# Substitutions in a minibinder against the endonuclease VapC

The surface that this binder covers on VapC, a tRNA(fMet)-specific endonuclease from Thermaceae, is a patch of hydrophobic side chains bordered by lysines and exposed loop backbone. The 80-residue minibinder meets it mainly with helix 2 and the loop that follows. Every structure and binding outcome here is computed rather than measured.

Target sequence: MKIVLDTNVLIAALLKKGKAYRLVVTFGLEKERFEIVTAIEQLNELKRVLREKFPGVLSPQEIGHFISLFRQAAILVRPTQGVKASPDPDDDIILAIAVASKADYLVSGDKNHLLQLKKINSTKIVSLSWLLKKIAPYGR

Starting binder: SPEELKRRAAAISREFGVSFEELAALGLFLLYMGIDADDGDYFDDDDEQTRRIIASLRRLFAATGASADEFRALLREELQ

Each candidate is made from the best design so far, the parent, and compared with it.

## Ala25Leu + Arg76Phe

Relative to the parent, Ala25Leu + Arg76Phe weakens the predicted association. On helix 2, Ala25 rests against the target's Leu15, whereas leucine meets its Val57 instead. On helix 4, Phe76 packs against target Pro55, which arginine only grazes, but binder Arg72 loses its hydrogen bond to the target's Lys53 backbone. Either substitution could be responsible.

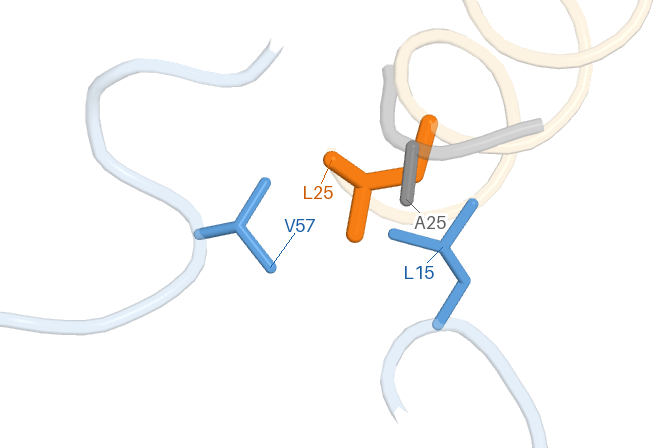
Ala25Leu, with the old side chain in gray, the new one in orange, and target Leu15 and Val57 in blue. Each close-up shows one of several predicted models, with close polar atoms joined by dashes; the discussion ignores those that don't recur across predictions.

## Glu21Arg + Asp38Pro

All told, the Glu21Arg + Asp38Pro candidate is predicted to bind more strongly. Glu21 has no lasting partner, while Arg21 reaches from helix 2 to hydrogen-bond with the backbone of target Val57. In the loop, proline trades the aspartate's salt bridge with target Lys111 for contact with Asn112, and may stiffen the chain. The credit cannot be divided, and both substitutions pass into the new parent.

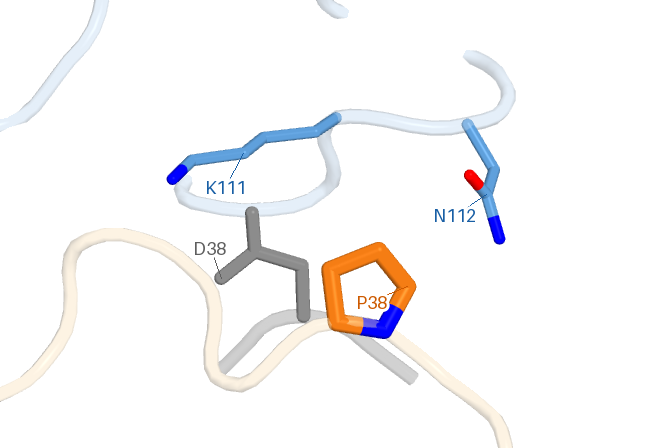
Asp38Pro beside target Lys111 and Asn112.

## Phe29Ile

Between the parent and the Phe29Ile candidate, the better predicted binder is the parent. From helix 2, the phenyl ring spans the target's Ile11, Ala12, Leu15 and Phe54. Isoleucine keeps only Leu15 and Phe54, which suggests that this patch needs reach as well as hydrophobicity.

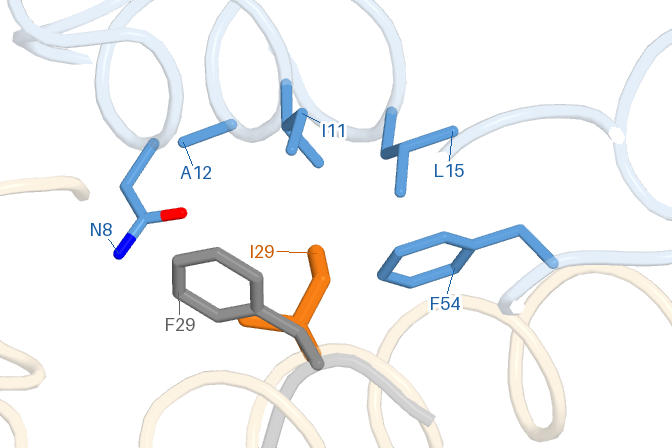
Phe29Ile among target Ile11, Ala12, Leu15 and Phe54.

## Arg21Gly + Tyr42Ala

After Arg21Gly + Tyr42Ala, the binder is expected to show a large loss in affinity. Glycine gives up the hydrogen bond to target Val57. In the loop, Ala42 still bonds to the target through its backbone, but the ring's packing against target Asn8, Val9, Ala12 and Gly109 is gone. Both losses plausibly matter, in unknown shares.

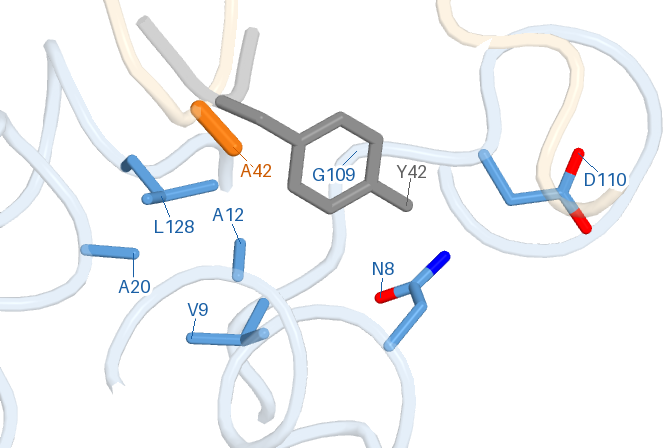
Tyr42Ala with target Asn8, Val9, Ala12, Ala20 and Gly109.

## Arg72Tyr

Applied to the parent, Arg72Tyr disfavors modelled binding. Although Arg72 on helix 4 lies near the like charge of target Lys53, it packs against that residue and hydrogen-bonds to its backbone. Tyrosine retains only the contact with target Pro55, so relieving the repulsion apparently does not repay what is lost.

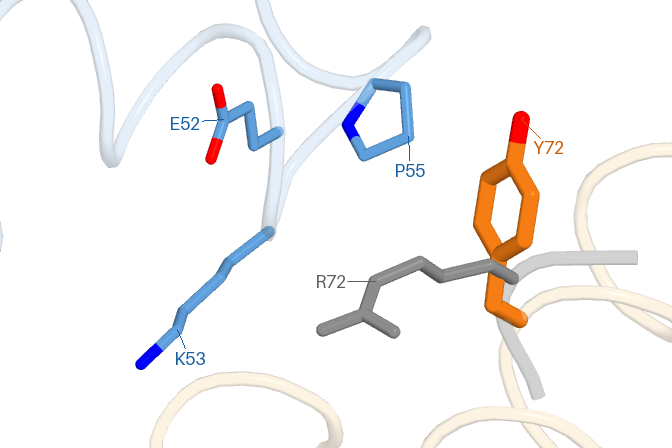
Arg72Tyr near target Glu52, Lys53 and Pro55.

## Gly40Thr

If the binder takes on Gly40Thr, its engagement is predicted to be impaired. Either loop residue merely brushes target Gly109 and Lys111. Further along, binder Asp44 and Asp47 lose their salt bridges to target Arg22 and Lys16, respectively, so the β-branched threonine may act by disturbing the loop's shape.

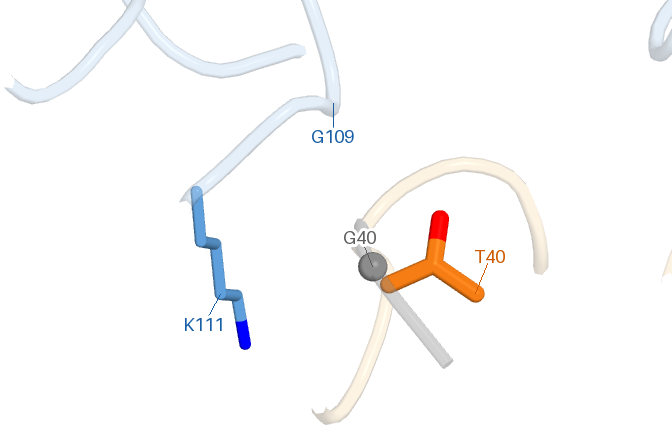
Gly40Thr beside target Gly109 and Lys111.

## Leu79Ser

Compared with the parent, Leu79Ser leaves the computed association about the same. Leu79, near the end of helix 4, lies against target Gly56, while serine finds no regular partner. That peripheral contact seems dispensable, but with no gain the parent keeps leucine.

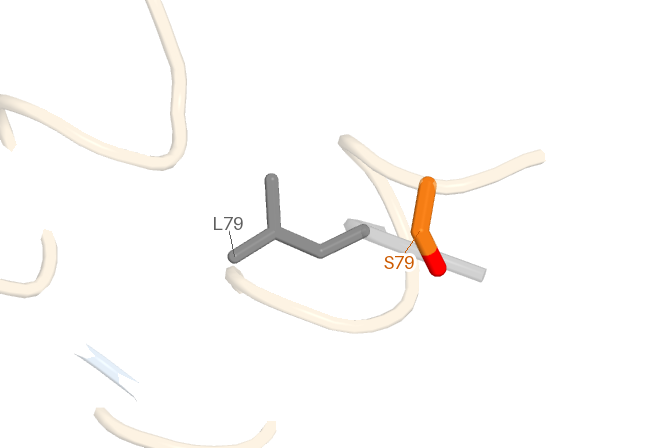
Leu79Ser, with the old binder laid onto the new pose and no target residue near enough to draw.

## Glu22Tyr + Asp47Glu

On balance, the Glu22Tyr + Asp47Glu candidate is expected to bind more weakly. Both original carboxylates pair with target Lys16. Glu47 maintains its salt bridge from the loop, whereas Tyr22 on helix 2 only packs against the lysine, and binder Thr50 loses its hydrogen bond to it. The missing charge is a plausible cause, though the substitutions are not separated.

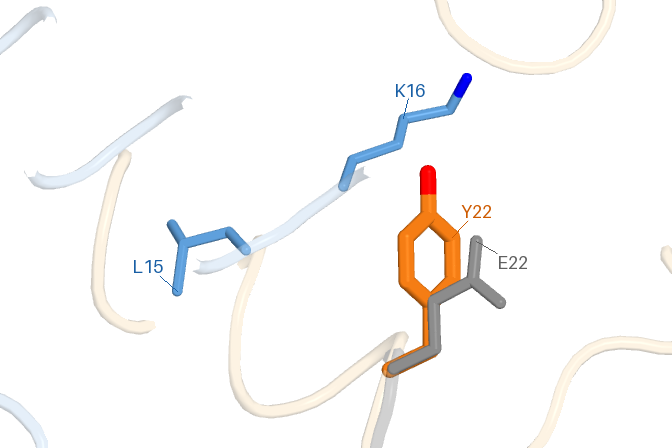
Glu22Tyr next to target Leu15 and Lys16.

## Gly40Glu

Of the parent and the Gly40Glu candidate, neither is the better predicted binder. Glutamate adds a hydrogen bond to target Ser129, while binder Asp44 stops packing against target Gly18 and Lys19. These changes may cancel. Glycine stays in the parent, though it does not appear essential.

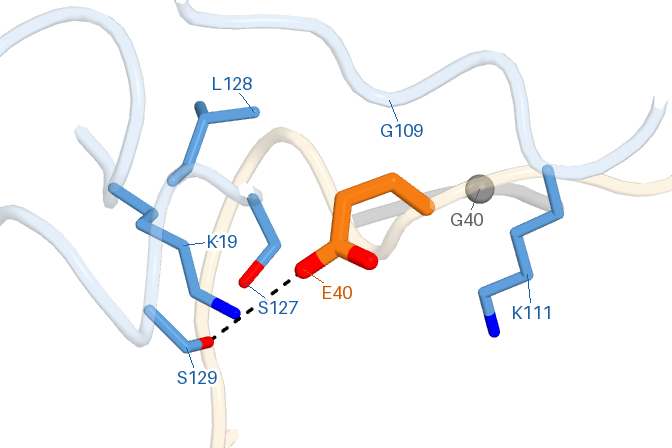
Gly40Glu with target Lys19, Gly109, Lys111 and Ser129.

## Tyr32Gln

With Tyr32Gln, the binder loses predicted affinity. Tyr32 on helix 2 lies against the target's Ile11, Val49, Lys53 and Phe54, and glutamine keeps only Lys53. A flexible polar amide is probably a poor replacement for a broad ring on this largely nonpolar surface.

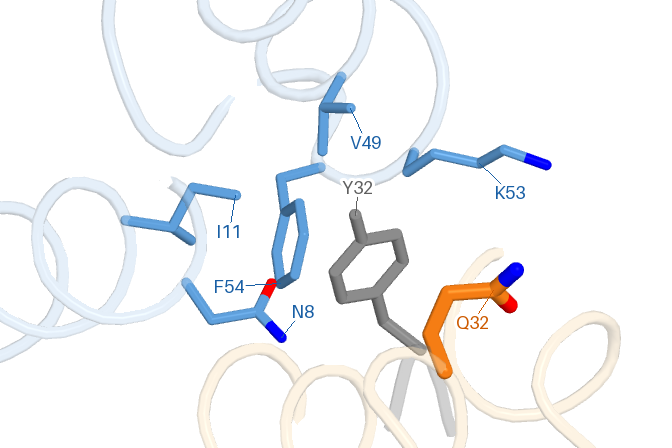
Tyr32Gln among target Ile11, Val49, Lys53 and Phe54.

## Ala25Met

Introduced into the parent, Ala25Met is computed to disfavor binding. Alanine touches both Leu15 and Val57 of the target, but methionine, like leucine earlier, touches only Val57. A small side chain here probably lets helix 2 settle close to the target.

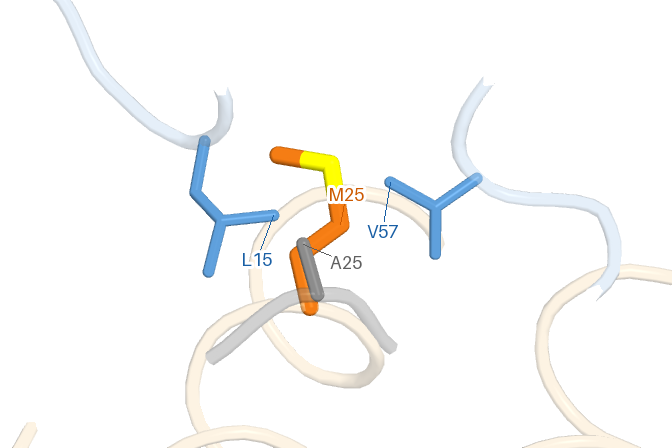
Ala25Met beside target Leu15 and Val57.

## Tyr42Phe

Once the binder carries Tyr42Phe, its engagement is predicted to be enhanced. The ring still packs against target Asn8, Val9, Ala12 and Gly109, and the backbone still bonds to target Ala20. Binder Met33 and Asp39 gain contacts with target Asp110 and Lys111, respectively. Removing the hydroxyl may spare the cost of burying a polar group. This candidate becomes the parent.

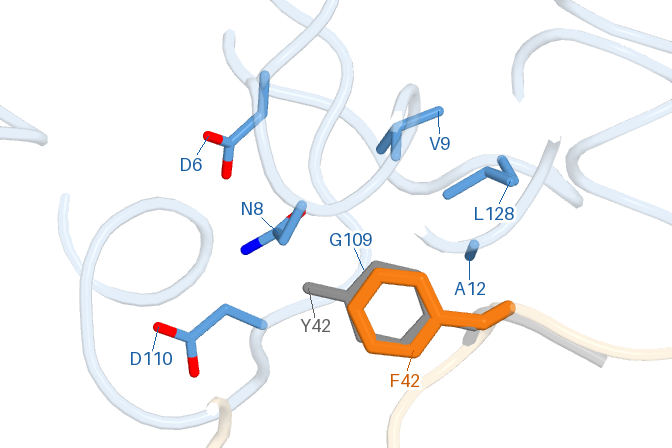
Tyr42Phe with target Asp6, Asn8, Val9, Ala12 and Gly109.

## Glu22Trp

Relative to this parent, Glu22Trp greatly weakens the modelled association. Tryptophan exchanges the salt bridge with target Lys16 for a hydrogen bond to the neighboring Leu15 backbone. Binder Arg21, Ala25 and Tyr32 all lose contacts too, suggesting that the bulky indole unseats helix 2.

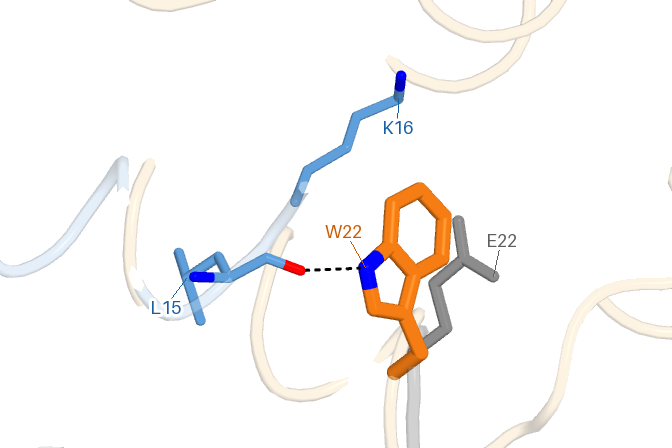
Glu22Trp next to target Leu15 and Lys16.

## Asp44Trp

Overall, the Asp44Trp candidate is predicted to bind about as well as the parent. The loop aspartate touches target Gly18, bonds to the Lys19 backbone and pairs with Arg22. Tryptophan instead lies against target Ala12 and Lys16 and bonds to the backbone of Lys16 and Lys17. One arrangement seems to compensate for the other, and Asp44 is retained.

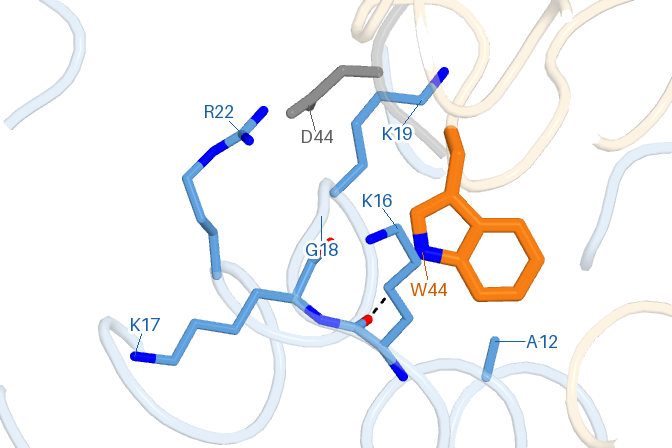
Asp44Trp with target Ala12, Lys16, Lys17, Gly18, Lys19 and Arg22.

## Ala37Ser + Thr50Glu

Between the parent and the Ala37Ser + Thr50Glu candidate, the predictions prefer the parent. Ser37 loses a marginal loop contact with target Asn112, and on helix 3 Glu50 turns a hydrogen bond with target Lys16 into a salt bridge. However, binder Phe43 comes away from target Ala12 and Lys16, and binder Phe42 loses its backbone bond to target Ala20. Those losses may outweigh the new ion pair.

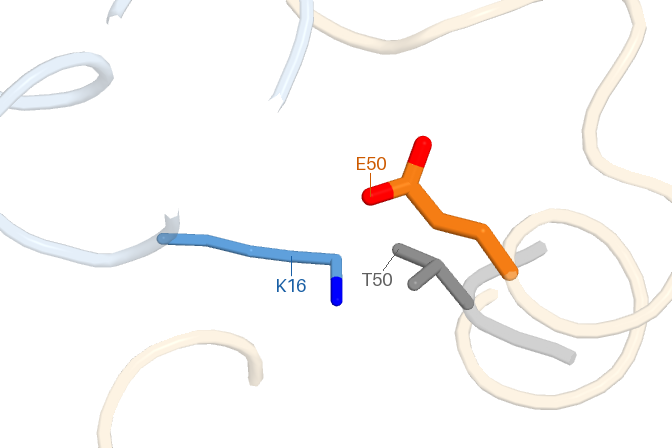
Thr50Glu beside target Lys16.

## Asp41His

After Asp41His, affinity is expected to fall below the parent's. Asp41 ties the loop to the target through a salt bridge with Lys19 and hydrogen bonds to Gly109, Leu128 and Ser129. Histidine replaces these with hydrogen bonds to target Lys19 and Lys111. A compact carboxylate seems better suited to this cluster of donors.

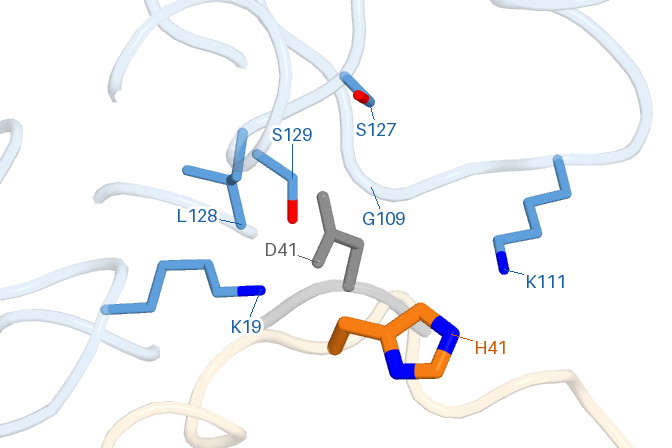
Asp41His among target Lys19, Gly109, Lys111, Leu128 and Ser129.

## Leu28Ile

Applied to the parent, Leu28Ile strongly disfavors predicted binding. Both isomers pack against target Phe54, but contacts lapse elsewhere, including binder Tyr32 with target Ile11 and binder Pro38 with target Asn112. Branching next to the backbone may shift helix 2, although the contacts alone do not explain so large an effect.

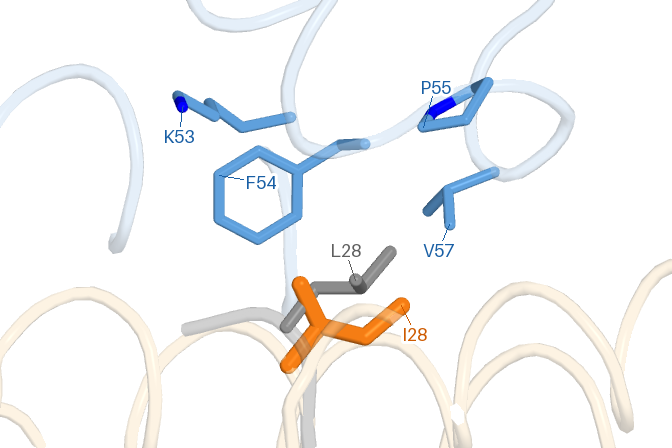
Leu28Ile near target Lys53, Phe54, Pro55 and Val57.

## Leu75Val

If the binder takes on Leu75Val, its modelled engagement is enhanced. Leu75 on helix 4 makes no persistent target contact, and valine only skims target Pro55. Binder Arg76 now packs against that proline, yet binder Glu22 loses its salt bridge and Arg72 its hydrogen bond. The contacts do not readily explain the gain. Val75 is carried forward.

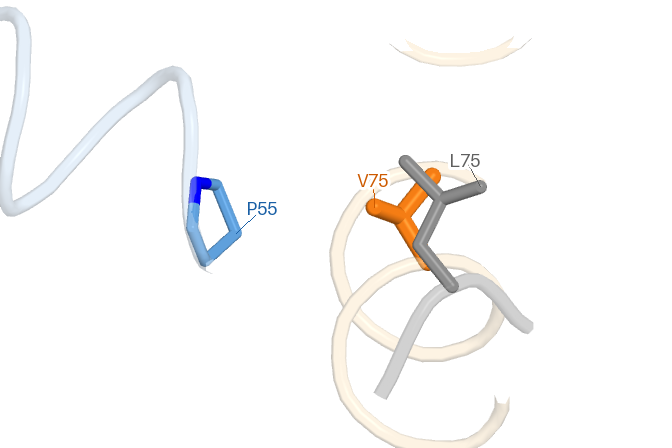
Leu75Val beside target Pro55.

## Glu21Arg + Asp38Pro + Tyr42Phe + Leu75Val

The best design overall combines these substitutions. It is predicted to bind far better than the starting binder, and its interface is modelled with confidence.

Final binder: SPEELKRRAAAISREFGVSFRELAALGLFLLYMGIDAPDGDFFDDDDEQTRRIIASLRRLFAATGASADEFRALVREELQ

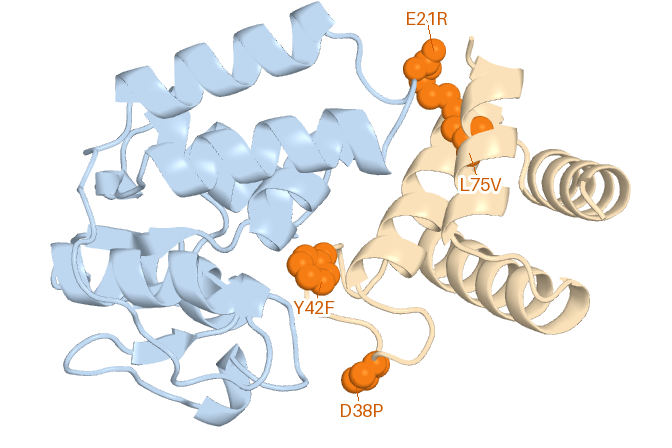
The final complex, with the target in pale blue, the binder in pale orange, and side chains that differ from the start as orange spheres.

## What VapC wants from a binder

The predictions favor a helix 2 that fits closely over the target's Ile11, Leu15 and Phe54, with a small Ala25, leucine at 28, and aromatic rings at 29 and 32. In the binder's loop they favor phenylalanine at 42, against target Val9 and Ala12, and aspartate at 41, between target Lys19 and Ser129.

Around that core, they favor binder Glu22 near target Lys16, and Arg72 and Val75 near target Pro55. Binder Arg21, which reaches the target's backbone, and Pro38 are supported as a pair. Binder positions 40, 44 and 79 allow some freedom, accepting glutamate, tryptophan and serine, respectively.

The changes to avoid in the binder, by these predictions, are added bulk at 22 or 25, β-branched replacements at 28, 29 or 40, and loss of the central rings or the Asp41 carboxylate.